The starting design was a 78-residue minibinder that laid two helices against a bacterial nitrate reductase molybdenum cofactor assembly chaperone.

Target sequence: MIGKGSRMKHLDHYWHLAELFAYPTADFGETVQQVQTLLDERYPRAGAELRPFTEFVATASLVTLEELYLRTFDVQAVTTLDIGYVLFGDDYKRGKLLVHLNREHQEAGNDCGNELADHLPNVLRLLAKMGKADLRQELVEKIVAPALGKIIGEFDPHKLQQKNQVYQKHHKTLLEQPTGYGVIYRHPLLAVYRTLQEDFRIKEPPEVAPTTADFRQTVGSEMKLEADEP

Starting binder sequence: REEELMEKIQEQLKEAREIKLEIKELMEKRHEAREKGEDPEDDDEFQEKLNELLEAYREIYELSIELAKEEDEEFEEE

This is the structural model for those sequences.
Amino acid sequence: MIGKGSRMKHLDHYWHLAELFAYPTADFGETVQQVQTLLDERYPRAGAELRPFTEFVATASLVTLEELYLRTFDVQAVTTLDIGYVLFGDDYKRGKLLVHLNREHQEAGNDCGNELADHLPNVLRLLAKMGKADLRQELVEKIVAPALGKIIGEFDPHKLQQKNQVYQKHHKTLLEQPTGYGVIYRHPLLAVYRTLQEDFRIKEPPEVAPTTADFRQTVGSEMKLEADEP
Amino acid sequence: REEELMEKIQEQLKEAREIKLEIKELMEKRHEAREKGEDPEDDDEFQEKLNELLEAYREIYELSIELAKEEDEEFEEE
């Protein structure tokens, strides 16, 4: 009847996590709040990571949410949600990843919709439905977690400041770039990463540079120059 | 053989990226028009480019499935 090996893992919460990265609709605030409630109950660290996003979404207009999505992922490209592109660009390795993912999506009965098989929401939905536990573990360890680490790293304050300065000079328009605006999507990305850490025993911290960590690295580089004196 | 299919996939990925950039430019123009209270420019061009992108994605999917079937057939040799 049922083996004790726990081969089946209930991962349907990844289906809900995928909704955090959908293009916003009028009910997006309710969707995000439902995910927040799930995470607070089952993954408190991830819930804490998500909270600032949930609070922002609860008070923002749909136009503001659409603009934020586009400026994060499509228009001014802080990063992309195509995790195979994040790791490999358009190299042949991304093509091989897409071949394998499309096969797994087909077997799981997933519809990738208007995005490729390696788009983050599609991959999260795949994690919810994959029956091959060893392959699922490998996918998370070698593809999803590393890609998320790189994506999260693009929200580093120094990188965002440089991207905003280039955009303002090029377009001659002063776009308001408050720090909170540029980092809002970091929160749900971190929430997903923390959830993956607990479910798949991912030990590496996300490549997130807290403000103090960035400051220390800058000081460390200057101290290297001074250390050459001995 | 496998290399030919992978090259076609890579070519389609590059084409899809170029189409996506065109769509981004059209979305930026539509967004600016809405901020000014103006009607956006021609929706037909936006829909045409979206259809082109979806066709490229379908091609990538079909090439992916064909390549996966050939890999399975090679491993099933007796």
């Amino acid at each position: 009847m049922i083996g004790k090996g726990s081969r089946m893992k209930h991962l349907d919460h990844y289906w809900h996590l995928a909704e955090l990265f959908a293009y916003p609709t009028a009910d997006f605030g309710e969707t995000v709040q439902q995910v927040q409630t799930l995470l607070d109950e089952r993954y408190p660290r991830a819930g804490a990571e998500l909270r600032p996003f949930t609070e922002f979404v609860a008070t923002a207009s749909l136009v503001t949410l659409e603009e934020l999505y586009l400026r994060t992922f499509d228009v001014q490209a802080v990063t992309t949600l195509d995790i195979g592109y994040v790791l490999f660009g358009d190299d042949y390795k991304r093509g091989k990843l897409l071949v394998h993912l499309n096969r797994e999506h087909q077997e799981a009965g997933n519809d990738c919709g208007n995005e490729l098989a390696d788009h983050l929401p599609n991959v999260l939905r795949l994690l919810a439905k994959m029956g091959k536990a060893d392959l699922r573990q490998e996918l998370v360890e070698k593809i999803v977690a590393p890609a998320l680490g790189k994506i999260i790293g693009e929200f580093d304050p120094h990188k965002l400041q440089q991207k905003n300065q280039v955009y303002q000079k090029h377009h001659k328009t002063l776009l308001e770039q408050p720090t909170g605006y540029g980092v809002i999507y970091r929160h749900p990305l971190l929430a997903v990463y923390r959830t993956l850490q607990e479910d798949f025993r991912i030990k590496e911290p996300p490549e997130v540079a807290p403000t103090t960590a960035d400051f220390r690295q800058t000081v460390g580089s200057e101290m290297k120059l001074e250390a050459d004196e001995p | 053989r496998e290399e030919e299919l992978m090259e076609k996939i890579q070519e389609q990925l590059k084409e899809a990226r170029e189409i996506k950039l065109e769509i981004k430019e059209l979305m930026e123009k539509r967004h600016e028009a809405r901020e000014k209270g103006e009607d956006p420019e021609d929706d037909d061009e936006f829909q045409e480019k979206l259809n082109e992108l979806l066709e490229a994605y379908r091609e990538i999917y079909e090439l992916s499935i064909e390549l996966a079937k050939e890999e399975d057939e090679e491993f099933e040799e007796e």

Structures and outcomes alike were computed, so every effect on binding described here is a model's estimate and not a measurement.

On the binder's first helix, Met6, Gln10 and Leu13 rested against the target stretch from Tyr92 to Leu98, and Arg17 against target Tyr85. Further along, Lys20 formed a salt bridge with target Asp82, while Lys24, Met27 and Glu28 met the region of target Leu70, Asp74 and Val75. On the second helix, Leu54, Tyr57 and Ile60 covered the target's Asn114–Leu116 loop. Tyr61, Ser64 and Leu67 faced the target helix bearing Val99 and Asn102, and Glu71 paired with target Lys96. All mutations below refer to the binder.

The first design combined p.Lys24Ala, p.Tyr57Asn and p.Ile60His, and it ranked far lower than the start. Lys24 had hydrogen-bonded to the backbone of target Asp74 and Val75, while Tyr57 and Ile60 had shared target Leu116. The model could not place the mutant reliably. Making both partners of that leucine polar may have been costly, but the three effects could not be separated.

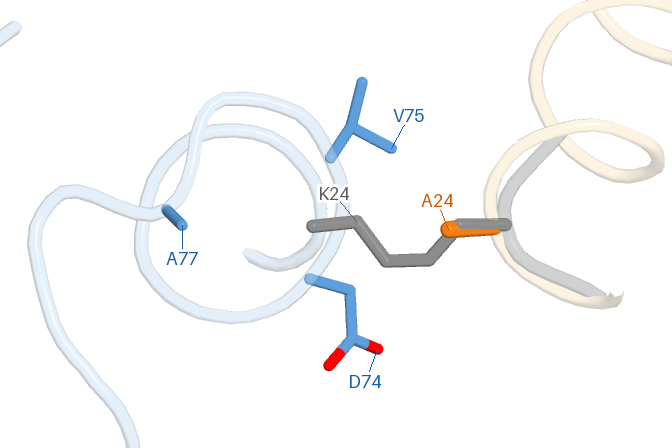
Close-up of p.Lys24Ala, overlaid on the earlier pose near target Asp74 and Val75, with the old side chain gray, the new one orange and target residues blue. Here and below, any dashes link polar atoms that lie close in one sampled model; only those that persist from model to model count as bonds in the text.

For p.Glu2Lys, p.Arg17Ile and p.Asp72Tyr, the predicted effect was strongly negative, and no dependable pose emerged. Glu2 had made no lasting contact and Asp72 had only grazed target Arg103. Arg17 had lain against target Tyr85, so losing its long, charged side chain was one plausible cause.

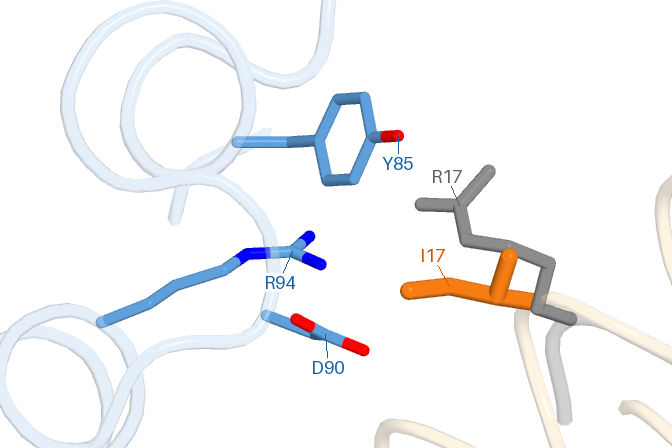
The p.Arg17Ile mutation beside target Tyr85, Asp90 and Arg94.

A design carrying p.Arg17Lys, p.Lys20Arg, p.Lys24Pro and p.Glu71Asp ranked lower. The binder shifted, and Arg20 formed a salt bridge with target Asp74 in place of the earlier one with Asp82. Lys17 scarcely reached target Tyr85, and the shorter Asp71 lost target Lys96. Pro24 still touched target Val75 but made no hydrogen bonds, and proline tends to disturb a helix. Even charge-preserving exchanges had not preserved the contacts.

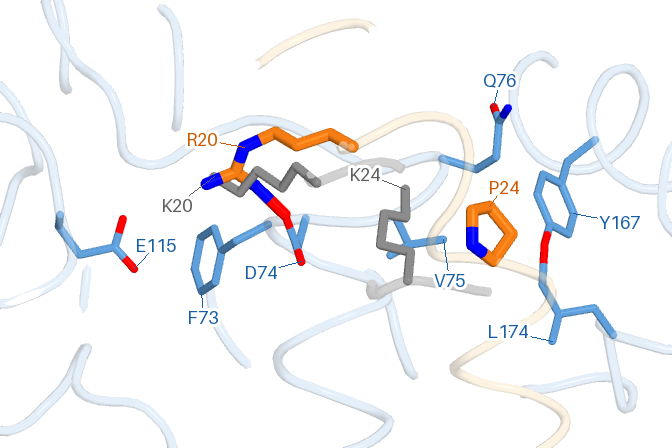
The p.Lys24Pro and p.Lys20Arg mutations near target Asp74 and Val75, with the old binder overlaid on the new pose.

With p.Gln10Leu, p.Met27Leu, p.His31Thr and p.Leu54Asn, the predicted effect was strongly positive, and all four were carried forward in the best design so far. The partners changed little: Leu10 still met target Tyr92, Leu27 target Leu70, and Asn54 target Asn114. Thr31 brushed target Arg71, and Lys24 lost its hydrogen bond to target Val75. Leucine favors helices and may have suited the tyrosine ring better than a polar glutamine, although the contacts alone did not explain so large a gain.

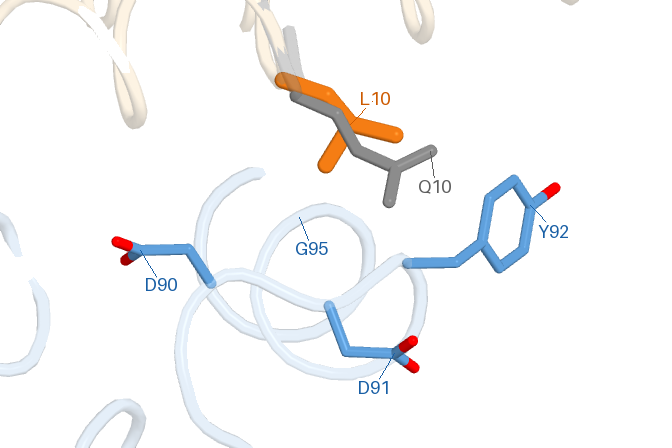
The p.Gln10Leu mutation beside target Asp90, Asp91, Tyr92 and Gly95.

Adding p.Leu13Ile, p.Arg17His, p.Ser64Leu and p.Ile65Val gave a design that ranked far lower. In the best design so far, Arg17 touched target Tyr85 and formed a salt bridge with target Asp90, whereas His17 held neither. Ile13 loosened its contact with target Leu98. Leu64 reached target Leu98 and Val99 but lacked serine's hydrogen bond to target Asn102, and position 65 remained peripheral. The weakened middle of the first helix probably contributed.

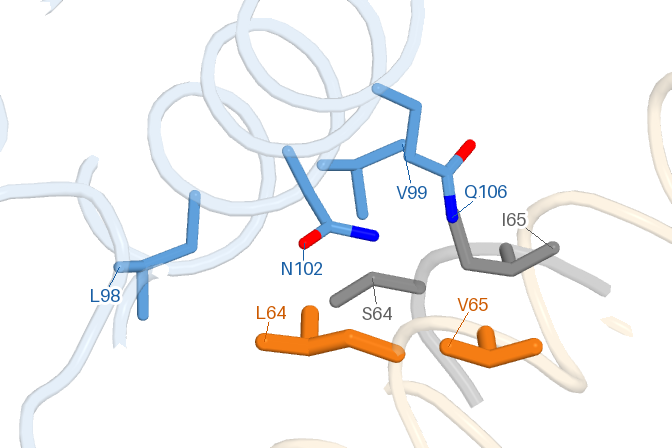
The p.Ser64Leu and p.Ile65Val mutations facing target Leu98, Val99, Asn102 and Gln106.

The combination of p.Lys24Met, p.Glu28Val and p.Tyr61Gln had a negative predicted effect. Met24 lay against target Asp74 instead of Val75, Val28 found target His171, and Arg34 gained target Val63. Gln61, however, only skimmed target Asn102, on which the tyrosine had rested. The new contacts apparently did not make up for those given away.

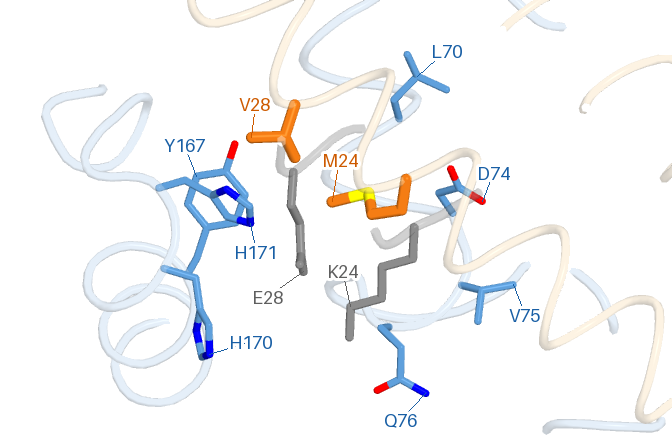
The p.Lys24Met and p.Glu28Val mutations near target Asp74, Val75, His170 and His171.

Next came p.Met6Val, p.Thr31Ile, p.Tyr61Asn and p.Leu67Met, which together ranked lower. Ile31 settled against target Arg71, Asn61 hydrogen-bonded to the backbone of target Glu115, and Met67 kept target Val99. The shorter Val6 no longer reached target Lys96. The pose also shifted, separating Arg17 from target Tyr85 and Tyr57 from target Asn114, so local gains may have been outweighed by a poorer overall fit.

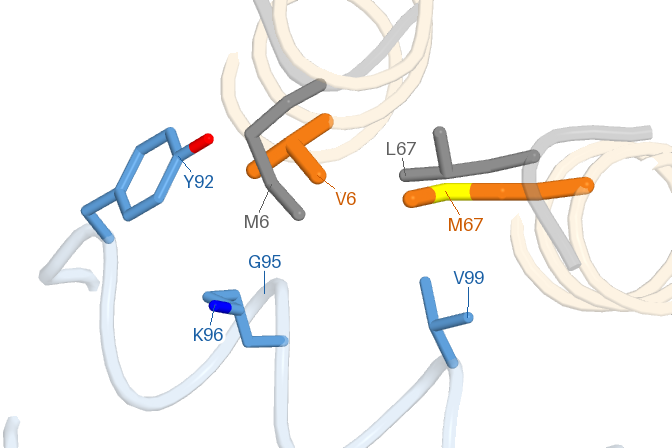
The p.Met6Val and p.Leu67Met mutations beside target Tyr92, Gly95, Lys96 and Val99.

The predicted effect of p.Met6Ile, p.Tyr57Arg and p.Leu67Val was negative. Arg57 formed salt bridges with target Asp74 and Glu115 and kept target Leu116, a seemingly good match. Val67 still touched target Val99, but Ile6 lost target Gly95. Both of these residues branch close to the backbone, which suits helices less well and may have offset the new charge pairs.

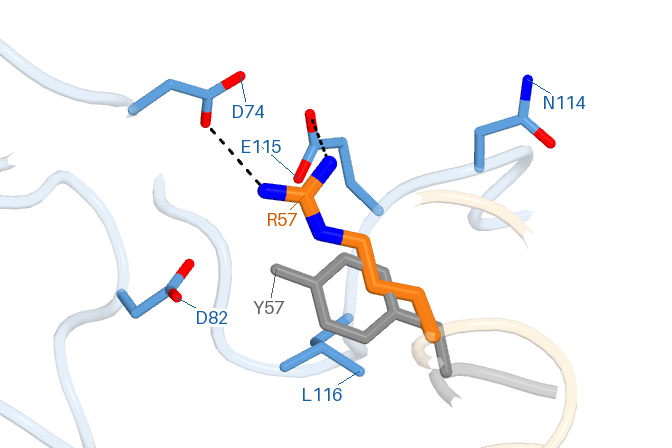
The p.Tyr57Arg mutation among target Asp74, Asn114, Glu115 and Leu116.

A design with p.Lys8Glu, p.Asn54Ile, p.Leu67Met and p.Glu73Lys ranked about level with the best design so far and was not kept. Both charge reversals lay away from the target. Ile54 and Met67 retained their predecessors' partners, target Asn114 and Val99 respectively, suggesting some freedom at these positions.

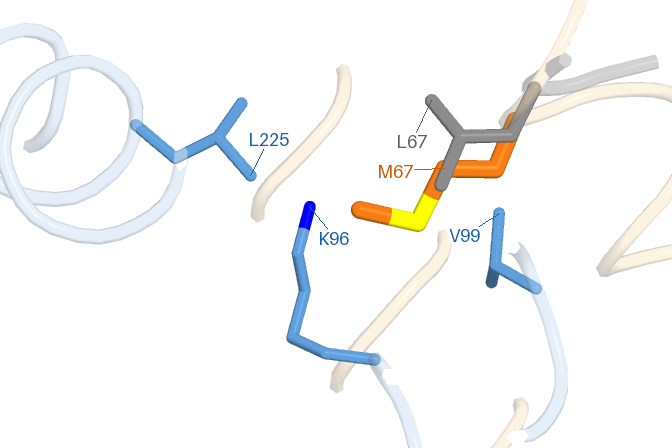
The p.Leu67Met mutation near target Lys96 and Val99.

Introducing p.Leu13Tyr, p.Tyr57Val and p.Ile65Leu sent the ranking far lower and left the binder's position uncertain. Leu13 had fitted against target Asp90 and Leu98, where a tyrosine might have been too bulky. Valine was probably too short to span the target's Asn114–Leu116 loop as Tyr57 had, while Ile65 had offered little contact to lose.

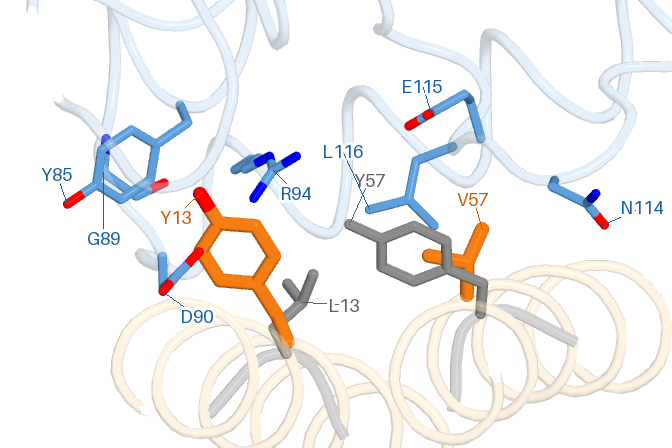
The p.Leu13Tyr and p.Tyr57Val mutations, overlaid on the earlier pose near target Asp90, Arg94 and Asn114–Leu116.

Together, p.Leu10Phe, p.Lys24Ala and p.Glu28Gln had a strongly negative predicted effect. Ala24 maintained contact with target Val75, and Gln28 gained a hydrogen bond to target Tyr167. Phe10, though, lay against target Asp90 and Asp91 instead of Tyr92. Trading a nonpolar contact for a ring beside acidic residues was a likely source of the loss.

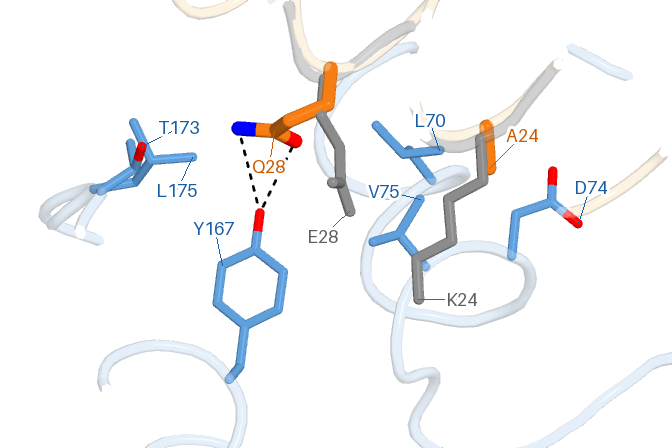
The p.Glu28Gln and p.Lys24Ala mutations near target Val75 and Tyr167, with the old binder overlaid on the new pose.

When p.Lys24Ala was combined with p.Thr31Phe and p.Arg58Lys, the design ranked higher and became the best design so far. Threonine had hardly reached target Arg71, but Phe31 spread across target Leu70, Arg71 and Val75. Ala24 made only light contact, and position 58 stayed clear of the target. The ring's cover of a largely nonpolar patch was the likeliest explanation, though it was not tested alone. Alanine at 24 was evidently tolerable despite its two earlier appearances.

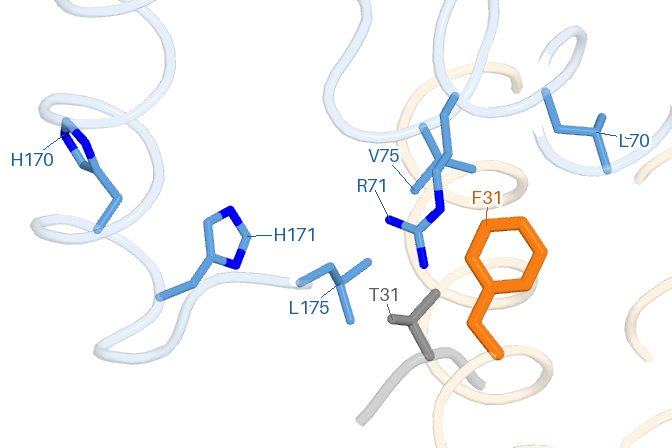
The p.Thr31Phe mutation beside target Leu70, Arg71 and Val75.

From there, p.Phe31Val, p.Tyr57His, p.Tyr61Leu and p.Glu71Asp produced a negative predicted effect. Val31 left that patch and merely brushed target Glu67, while Asp71 again lost the salt bridge to target Lys96. His57 hydrogen-bonded to the backbone of target Asn114 but gave up Glu115, and Leu61 kept target Asn102. The result was consistent with a need for reach at positions 31 and 71.

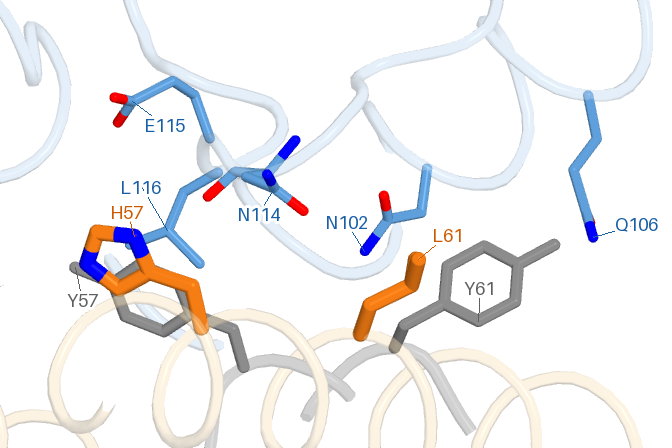
The p.Tyr57His and p.Tyr61Leu mutations near target Asn102 and Asn114–Leu116.

The design bearing p.Ile9Met, p.Ala24Tyr and p.Ser64Trp ranked far lower, and the model found no convincing arrangement for it. Ile9 and Ala24 had touched the target only lightly, but Ser64 had sat close against target Val99 and Asn102. Tryptophan probably could not fit there, and the tyrosine may have added crowding near target Val75.

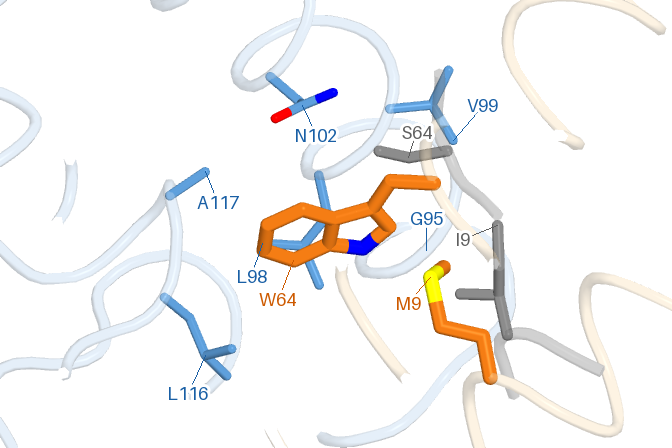
The p.Ser64Trp and p.Ile9Met mutations near target Gly95, Leu98, Val99 and Asn102.

For p.Met6Val, p.Lys20Tyr, p.Arg34Trp and p.Ile60Tyr, the predicted effect was strongly negative, with no trustworthy pose to inspect. The mutations shortened the side chain facing target Tyr92, removed the charge paired with target Asp82, and put large rings where the binder had met target Glu67 and Leu116. Any of these could have contributed.

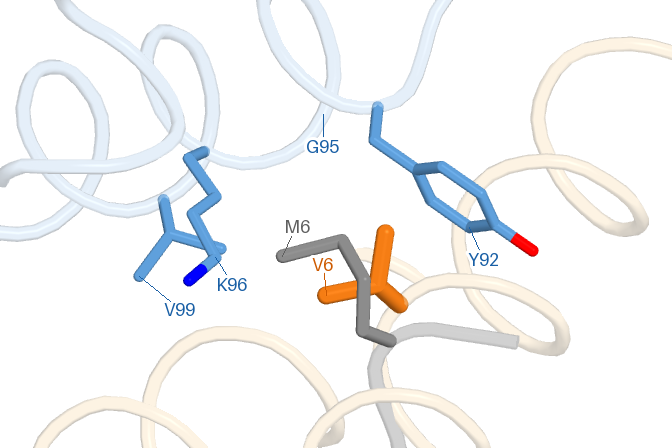
The p.Met6Val mutation beside target Tyr92, Gly95 and Lys96.

Combining p.Asn54Ile, p.Tyr57Lys and p.Tyr61Asn gave a design that ranked higher, and all three were kept. Ile54 firmed up a faint contact with target Asn114. Lys57 formed a salt bridge with target Glu115 while still touching Leu116, and Asn61 hydrogen-bonded to the backbone of target Glu115 and Ala117. Elsewhere, Arg34 paired with target Glu67, and Ile65 and Ala68 met target Gln106 and Arg103, although Ser64 lost its hydrogen bond. Ile54 and Asn61 had each appeared before without an overall gain, so the benefit may have depended on their company: a loop has backbone groups free for hydrogen bonding, and this one also offered a charge for lysine.

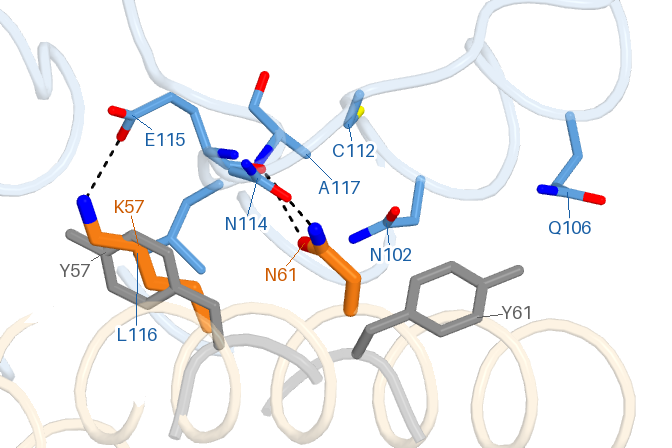
The p.Tyr61Asn and p.Tyr57Lys mutations beside target Asn114, Glu115, Leu116 and Ala117.

This was the best design overall. It ranked far higher than the start, and its interface was predicted with confidence. Its net mutations were p.Gln10Leu, p.Lys24Ala, p.Met27Leu, p.His31Phe, p.Leu54Ile, p.Tyr57Lys, p.Arg58Lys and p.Tyr61Asn.

Final binder sequence: REEELMEKILEQLKEAREIKLEIAELLEKRFEAREKGEDPEDDDEFQEKLNELIEAKKEINELSIELAKEEDEEFEEE

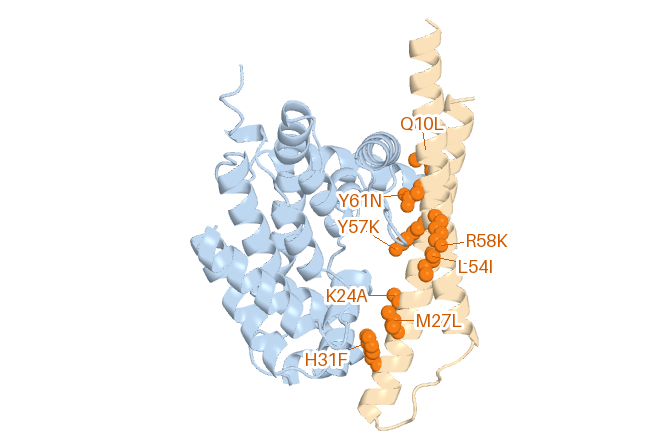
The final complex, with the target pale blue, the binder pale orange and side chains that differ from the start shown as orange spheres.

Because mutations always came in groups, the preferences at single positions remained inferences. On the binder's first helix, the predictions favored nonpolar side chains at both ends of the interface: Met6, Leu10 and Leu13 against the target's Tyr92–Leu98 stretch, and Leu27 and Phe31 over the patch around target Leu70 and Val75. Between them, Arg17 reached target Tyr85 and Asp90, and alanine sufficed at 24.

On the second helix, they favored Lys57 for target Glu115, Asn61 for the loop backbone and Ile60 for target Leu116. A small residue at 64 and leucine or methionine at 67 suited target Val99. Glutamate at 71 reached target Lys96 or, in the final design, Arg103, where aspartate formed no salt bridge.

The predictions disfavored designs with aromatic rings at binder positions 10, 13, 60 or 64, proline at 24, branched replacements for Met6, or shorter substitutes for Arg17 and Glu71. New polar contacts accompanied a higher rank when the nonpolar contacts around them were preserved.